The target is a bacterial protein annotated as containing a large polyvalent protein associated domain.

Target sequence: MKTGLLEVMEQVRIYFKENLPKYTVLKIRKKSYHPDDSHLYMAAAKKDDGTYAVWTCWNQKLKSLNHGHYGLQSKEDCEKVMDGFYYSGDSG

Starting binder, a 116-residue nanobody: QVQLVESGGGLVQPRGSLRLSCAASGFVSSIYDISWYRQAPGKEREMVSTIFFRVNFTNYSDSVKGRFTISRDNAKNTVYLHMNSLKPEDTAVYYCNAFARYREPWGQGTQVTVSS

The predicted pose of the binder on its target:
């Protein structure tokens, strides 16, 4: 039961402490996809220099963050980036 | 799957301009954003610019801000990098990369050379 979202959130925070110590995680969000139960985890983080980033990883690659959007200027920019992953009404 | 093909690279003089294209094909509806990266000889690949498809937001590295513009033609499934006021330090292979559902494909790269 405890292997779900809370465990992944803890793994992400540990990864940041060990590998990206200049960043402080501010928020973690999750988007789930059907029917294959893929999950995208997103972490908004603030760097010591005052810039922000959004990092992502798929649940299949939980031991490393796969993609980062760096040099963001605010928490609001992080929210915009993360919101872009939640739009599910996409029609090709 | 999603495939990306870059084009438009070439040799240009300082202060010149160039437009790169990143044509996307396949499951293009799965794409969240497209980024341009560049890699100069002996250097690490670095982010240049990102355009997000599902929100009105673009991002630029400090080194290109004000000189480069990223844009998208939805009808052609193509993202452009408009490069102005080019400098010798902009010389690199430019790659496009998509962040898409399940996949993060890269293009093959296109060479930009700014010679003094």
């Amino acid at each position: 039961m405890k292997t779900g979202l809370l465990e992944v959130m803890e793994q992400v925070r540990i990864y940041f402490k060990e590998n990206l110590p200049k960043y402080t995680v501010l928020k973690i969000r999750k988007k789930s996809y059907h029917p294959d139960d893929s999950h995208l985890y997103m972490a908004a983080a603030k760097k010591d220099d005052g810039t922000y980033a959004v990092w992502t990883c798929w649940n299949q690659k939980l031991k490393s963050l796969n993609h980062g959007h760096y040099g963001l200027q605010s928490k609001e920019d992080c929210e915009k980036v993360m919101d872009g992953f939640y739009y599910s009404g996409d029609s090709g | 799957q999603v495939q990306l093909v870059e084009s438009g690279g070439g040799l240009v003089q300082p202060r010149g301009s160039l437009r790169l294209s990143c044509a996307a094909s396949g499951f293009v509806s799965s794409i969240y954003d497209i980024s341009w990266y560049r890699q100069a000889p002996g250097k690490e690949r670095e982010m240049v610019s990102t355009i997000f498809f599902r929100v009105n937001f673009t991002n630029y590295s400090d080194s290109v801000k004000g000189r480069f513009t990223i844009s998208r033609d939805n009808a052609k499934n193509t993202v452009y990098l408009h490069m102005n006021s080019l400098k010798p330090e902009d010389t690199a292979v430019y790659y496009c990369n998509a962040f898409a559902r399940y996949r993060e494909p890269w293009g093959q790269g296109t060479q930009v050379t700014v010679s003094s």

The site spanned target strands (including Y33, T56, W58, H67 and H69), a helical stretch from D77 to F85, and loop residues such as D36 and Y87. Numbering runs sequentially along each chain, without an antibody scheme. All structures and binding effects here were computed rather than measured, and may be mistaken. Each step mutated the parent sequence, meaning the best binder so far.

## Step 1: positions 99 and 100

The binder was modified through F to H at position 99 and A to P at position 100, and its predicted affinity fell. In CDR3, F99 had rested against target L40, T56, H67 and F85, while A100 only grazed target W58. The variant could not be placed reliably. Added polarity or a constrained backbone could have been responsible.

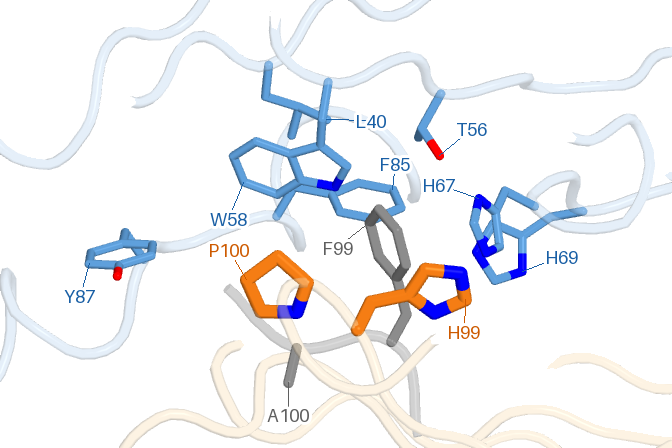
F to H at 99 and A to P at 100 near target T56, W58 and F85, with old side chains gray, new ones orange and target residues blue. Here and below, any dashes link polar atoms that lie close in one sampled model; the description keeps to bonds found in a majority of the models.

## Step 2: position 54

On this prediction, R to E at position 54 would weaken binding. The CDR2 arginine had lain against target G84 and Y87, and no dependable pose emerged with glutamate. A negative charge may have been unwelcome near target D90.

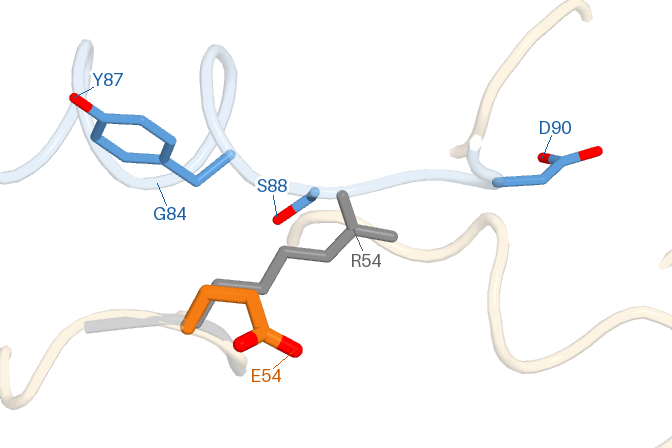
R to E at 54, with target G84, Y87 and D90.

## Step 3: position 32

Against the parent sequence, Y to H at position 32 left predicted affinity about level. This CDR1 residue traded a hydrogen bond to target Y33 for bonds to the backbone of target V81 and F85, and still touched F85. The changes apparently balanced, and tyrosine stayed.

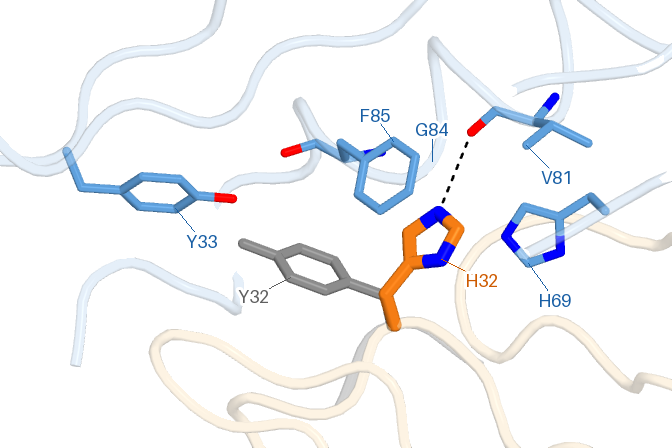
Y to H at 32, with target Y33, V81 and F85.

## Step 4: position 102

With Y to H at position 102, the binder's computed affinity held roughly steady. The CDR3 tyrosine had hydrogen-bonded to target D36 and touched S38, whereas histidine made no lasting contact. Those interactions seemed to contribute little, and the parent sequence was unchanged.

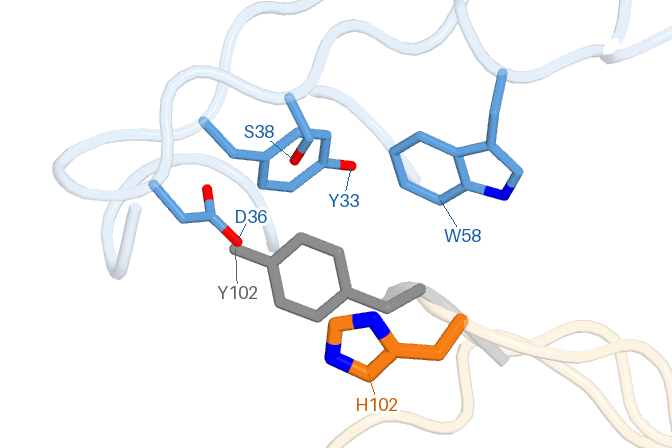
Y to H at 102, with target D36 and S38.

## Step 5: position 99

The prediction for F to Y at position 99 was stronger binding. The ring kept target T56, H67 and F85, exchanged L40 for H69, and gained a hydrogen bond to T56. A hydroxyl probably suited this partly polar surface. The variant became the parent sequence.

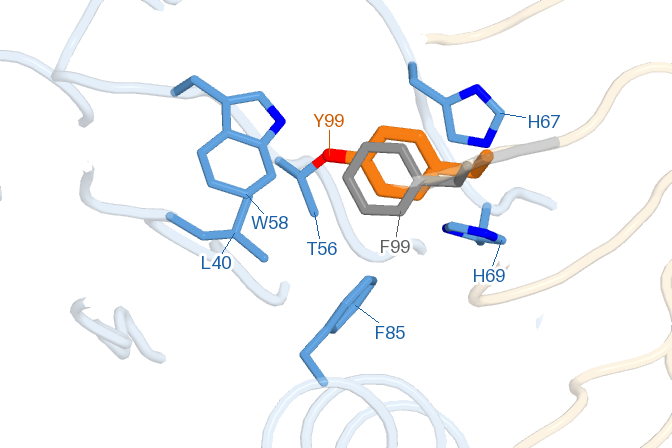
F to Y at 99, with target T56, H67, H69 and F85.

## Step 6: position 52

Relative to the new parent sequence, F to L at position 52 lowered predicted affinity. In CDR2, phenylalanine had spanned target H69 and V81, but leucine reached only V81. A flat ring was probably the better partner for the histidine.

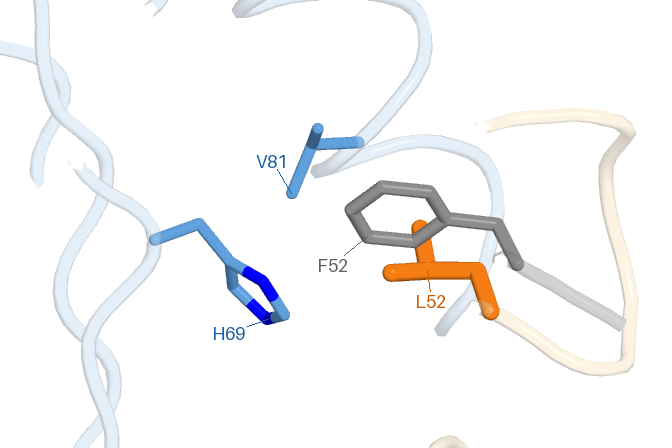
F to L at 52, with target H69 and V81.

## Step 7: positions 52 and 99

Through F to N at position 52 and Y to L at position 99, the binder's predicted affinity fell sharply. Both rings had lain on target H69, and Y99 had also bonded to target T56. No reliable pose remained. Losing the aromatic cover was a plausible cause, though the two effects could not be separated.

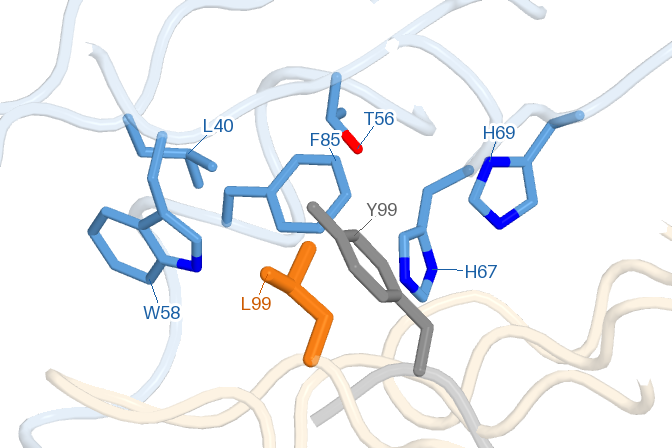
Y to L at 99, with target T56, H67, H69 and F85.

## Step 8: positions 50 and 54

As modelled, T to H at position 50 with R to S at position 54 would weaken binding. In CDR2, T50 had only brushed target H69, while R54 in this parent sequence touched target G84, Y87 and S88 and formed a salt bridge with D90. The variant's placement was uncertain. Crowding at 50 or lost reach at 54 might explain the decline.

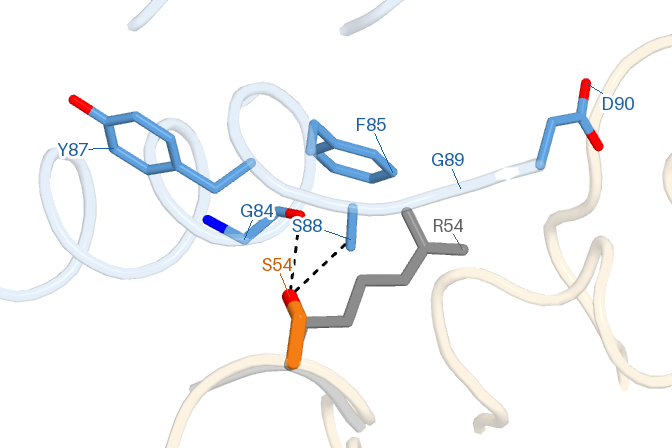
R to S at 54, with target G84, Y87, S88 and D90.

## Step 9: position 32

With the parent sequence as the baseline, Y to Q at position 32 reduced computed affinity. Glutamine still touched target F85 but lacked the tyrosine's hydrogen bonds to target Y33 and D90, and binder Y99 and R101 also lost some packing. A flexible amide seemed a poor substitute for a ring.

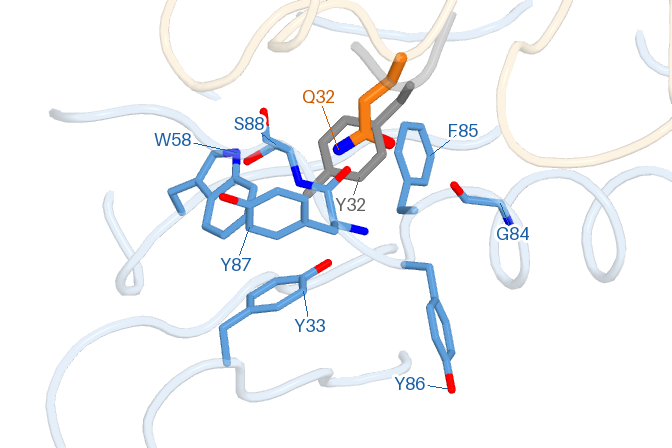
Y to Q at 32, with target Y33 and F85.

## Step 10: position 32

The binder was altered by Y to F at position 32, and its predicted affinity rose. Phenylalanine gave up the same hydrogen bonds but nestled among target Y33, F85 and Y87, suggesting that aromatic packing mattered more here. Binder V55 also gained contact with target D83 and G84. F32 was carried forward.

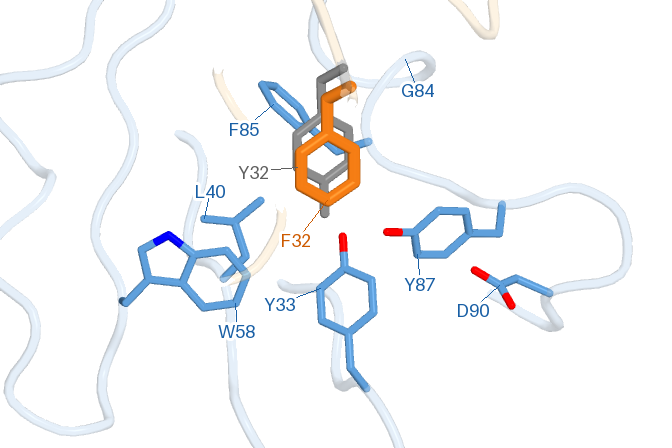
Y to F at 32, with target Y33, F85 and Y87.

## Step 11: position 101

On this prediction, R to K at position 101 would make little difference to binding. In CDR3, lysine preserved the contact with target Y33 and the salt bridge to D36, and added W58. Binder Y102 gained packing but lost its hydrogen bond to target D36, perhaps offsetting any benefit. Arginine stayed.

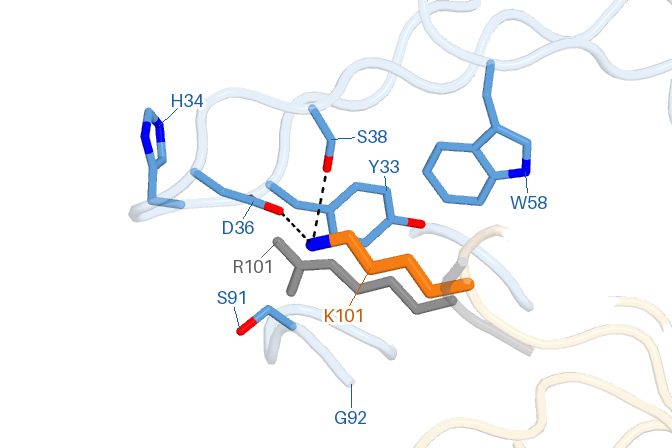
R to K at 101, with target Y33, D36 and W58.

## Step 12: position 104

Compared with the parent sequence, E to N at position 104 lowered predicted affinity. The CDR3 glutamate had leaned on target H67, which asparagine scarcely reached. The shorter side chain or the missing charge could have accounted for this.

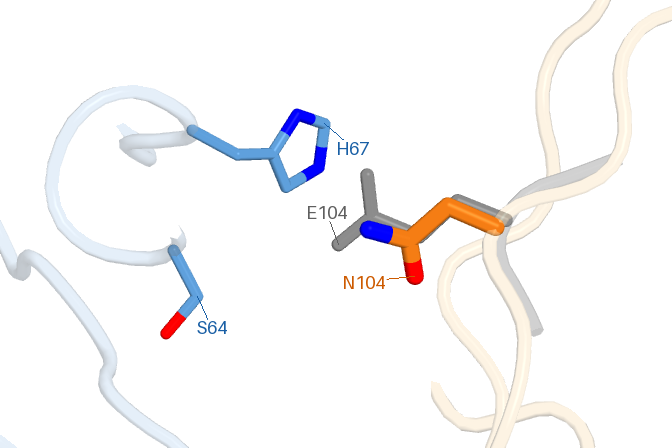
E to N at 104, with target S64 and H67.

## Step 13: positions 54 and 102

With R to N at position 54 and Y to L at position 102, the binder's computed affinity rose. Asparagine hydrogen-bonded to the backbone of target G84, where a small amide could approach closely. Leucine left target D36 and settled against S38 and W58, offering the tryptophan a nonpolar partner. Neither mutation could be credited alone, and both entered the parent sequence.

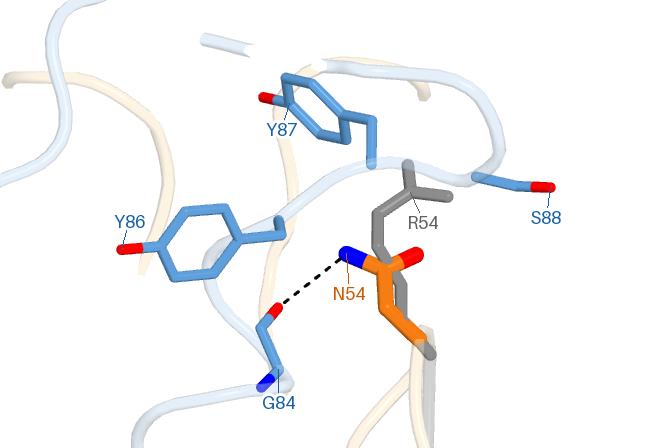
R to N at 54, with target G84 and Y87.

## Step 14: position 101

In this background, R to K at position 101 was predicted to strengthen binding. Arginine now lay on target Y33 and W58 without a salt bridge, and lysine kept that packing while pairing with target D36. Restoring the charge pair may explain the difference from step 11, where arginine already had it. K101 was kept.

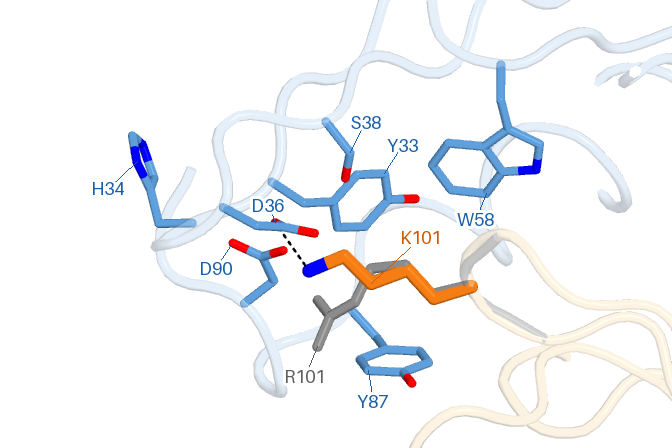
R to K at 101, with target Y33, D36 and W58.

## Step 15: position 32

Against the updated parent sequence, F to H at position 32 greatly lowered predicted affinity. Phenylalanine had touched target Y33, W58, F85 and Y87, and histidine retained only F85. Histidine had matched tyrosine in step 3, but here it lacked those backbone hydrogen bonds and replaced a ring that apparently fitted better.

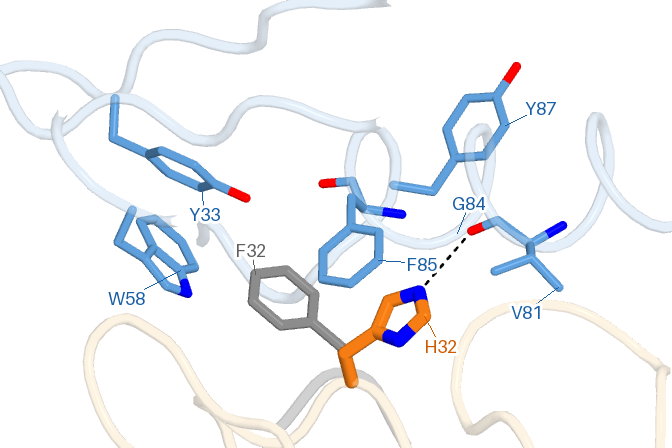
F to H at 32, with target Y33, W58, F85 and Y87.

## Step 16: positions 32 and 54

Through F to Y at position 32 and N to R at position 54, the binder's modelled affinity fell. Tyrosine kept target W58 and F85 but lost Y33 and Y87. Arginine bonded to the backbone of target G89 in place of G84 and also left Y87. The result agreed with step 10, but did not isolate either mutation.

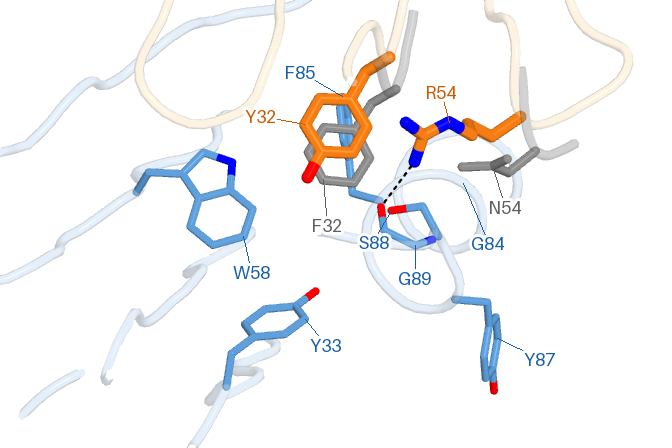
F to Y at 32 and N to R at 54, with target G84, F85, Y87 and G89.

## Step 17: position 31

On this prediction, I to W at position 31 would make binding much weaker. The CDR1 isoleucine had no persistent target contact, and the variant had no trustworthy pose, so contacts offered no explanation. The bulky indole may have disturbed the loop carrying binder F32.

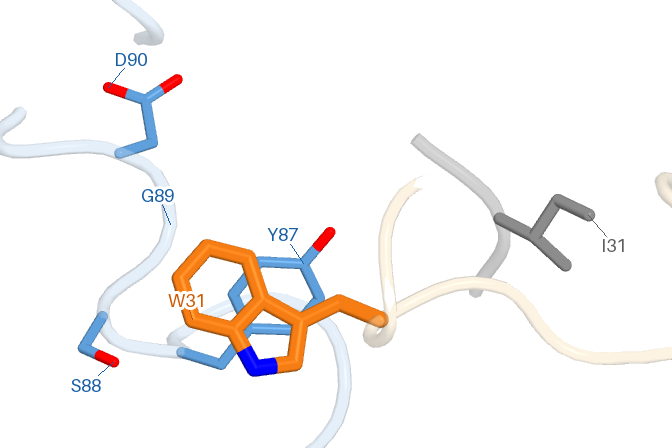
I to W at 31, overlaid on the parent sequence's pose, with target Y87, S88 and D90.

## Step 18: position 30

Relative to the parent sequence, S to P at position 30 sharply reduced predicted affinity. This CDR1 serine had not engaged the target steadily either, and the variant's position was unresolved. Proline restricts the backbone and might have reshaped the loop.

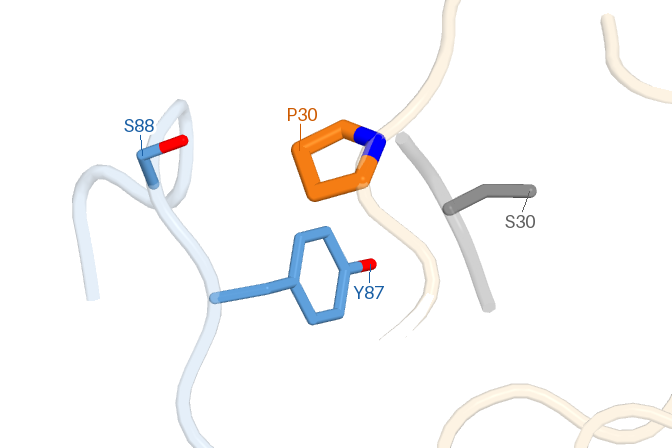
S to P at 30, with target Y87 and S88.

## Step 19: position 99

The binder was modified through Y to F at position 99, and its predicted affinity fell. The ring stayed in the same patch, exchanging target H67 for L40, but the hydrogen bonds to target T56 and W58 disappeared. Together with step 5, this pointed to a useful hydroxyl.

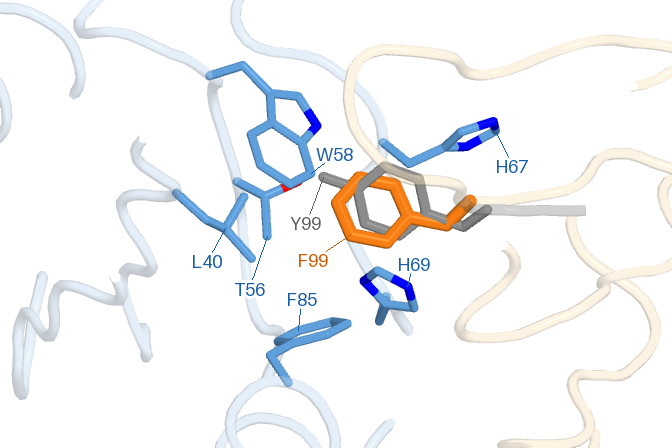
Y to F at 99, with target T56, W58, H67 and F85.

## Final design

The best binder came from step 14 and carried F32, N54, Y99, K101 and L102. It was predicted to bind far better than the starting design, with a confidently modelled interface.

Final sequence: QVQLVESGGGLVQPRGSLRLSCAASGFVSSIFDISWYRQAPGKEREMVSTIFFNVNFTNYSDSVKGRFTISRDNAKNTVYLHMNSLKPEDTAVYYCNAYAKLREPWGQGTQVTVSS

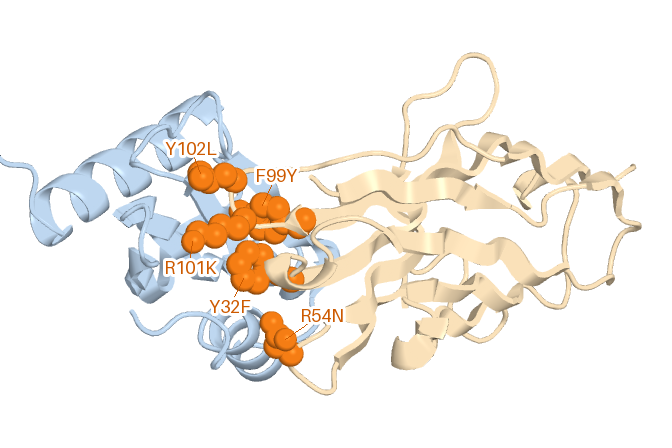
The final complex, with the target pale blue, the binder pale orange and side chains differing from the start as orange spheres.

## What the target wants

The predictions favored aromatic residues at the core of the interface: phenylalanine at binder position 32 among target Y33, W58, F85 and Y87, phenylalanine at 52 across target H69 and V81, and tyrosine at 99, bonding to target T56 and W58.

Around them, they favored glutamate at 104 against target H67 and, as a pair, asparagine at 54 by target G84 and leucine at 102 by target W58. With that pair present, lysine at 101 was preferred, reaching target D36. Binder D33, V55, F57 and N59 also contacted the target but were never varied.

The predictions disfavored polar replacements for F32, loss of the ring at 52 or the hydroxyl at 99, glutamate at 54 and asparagine at 104. Proline at 30 and tryptophan at 31 were especially costly, although the residues they replaced made no steady contact with the target.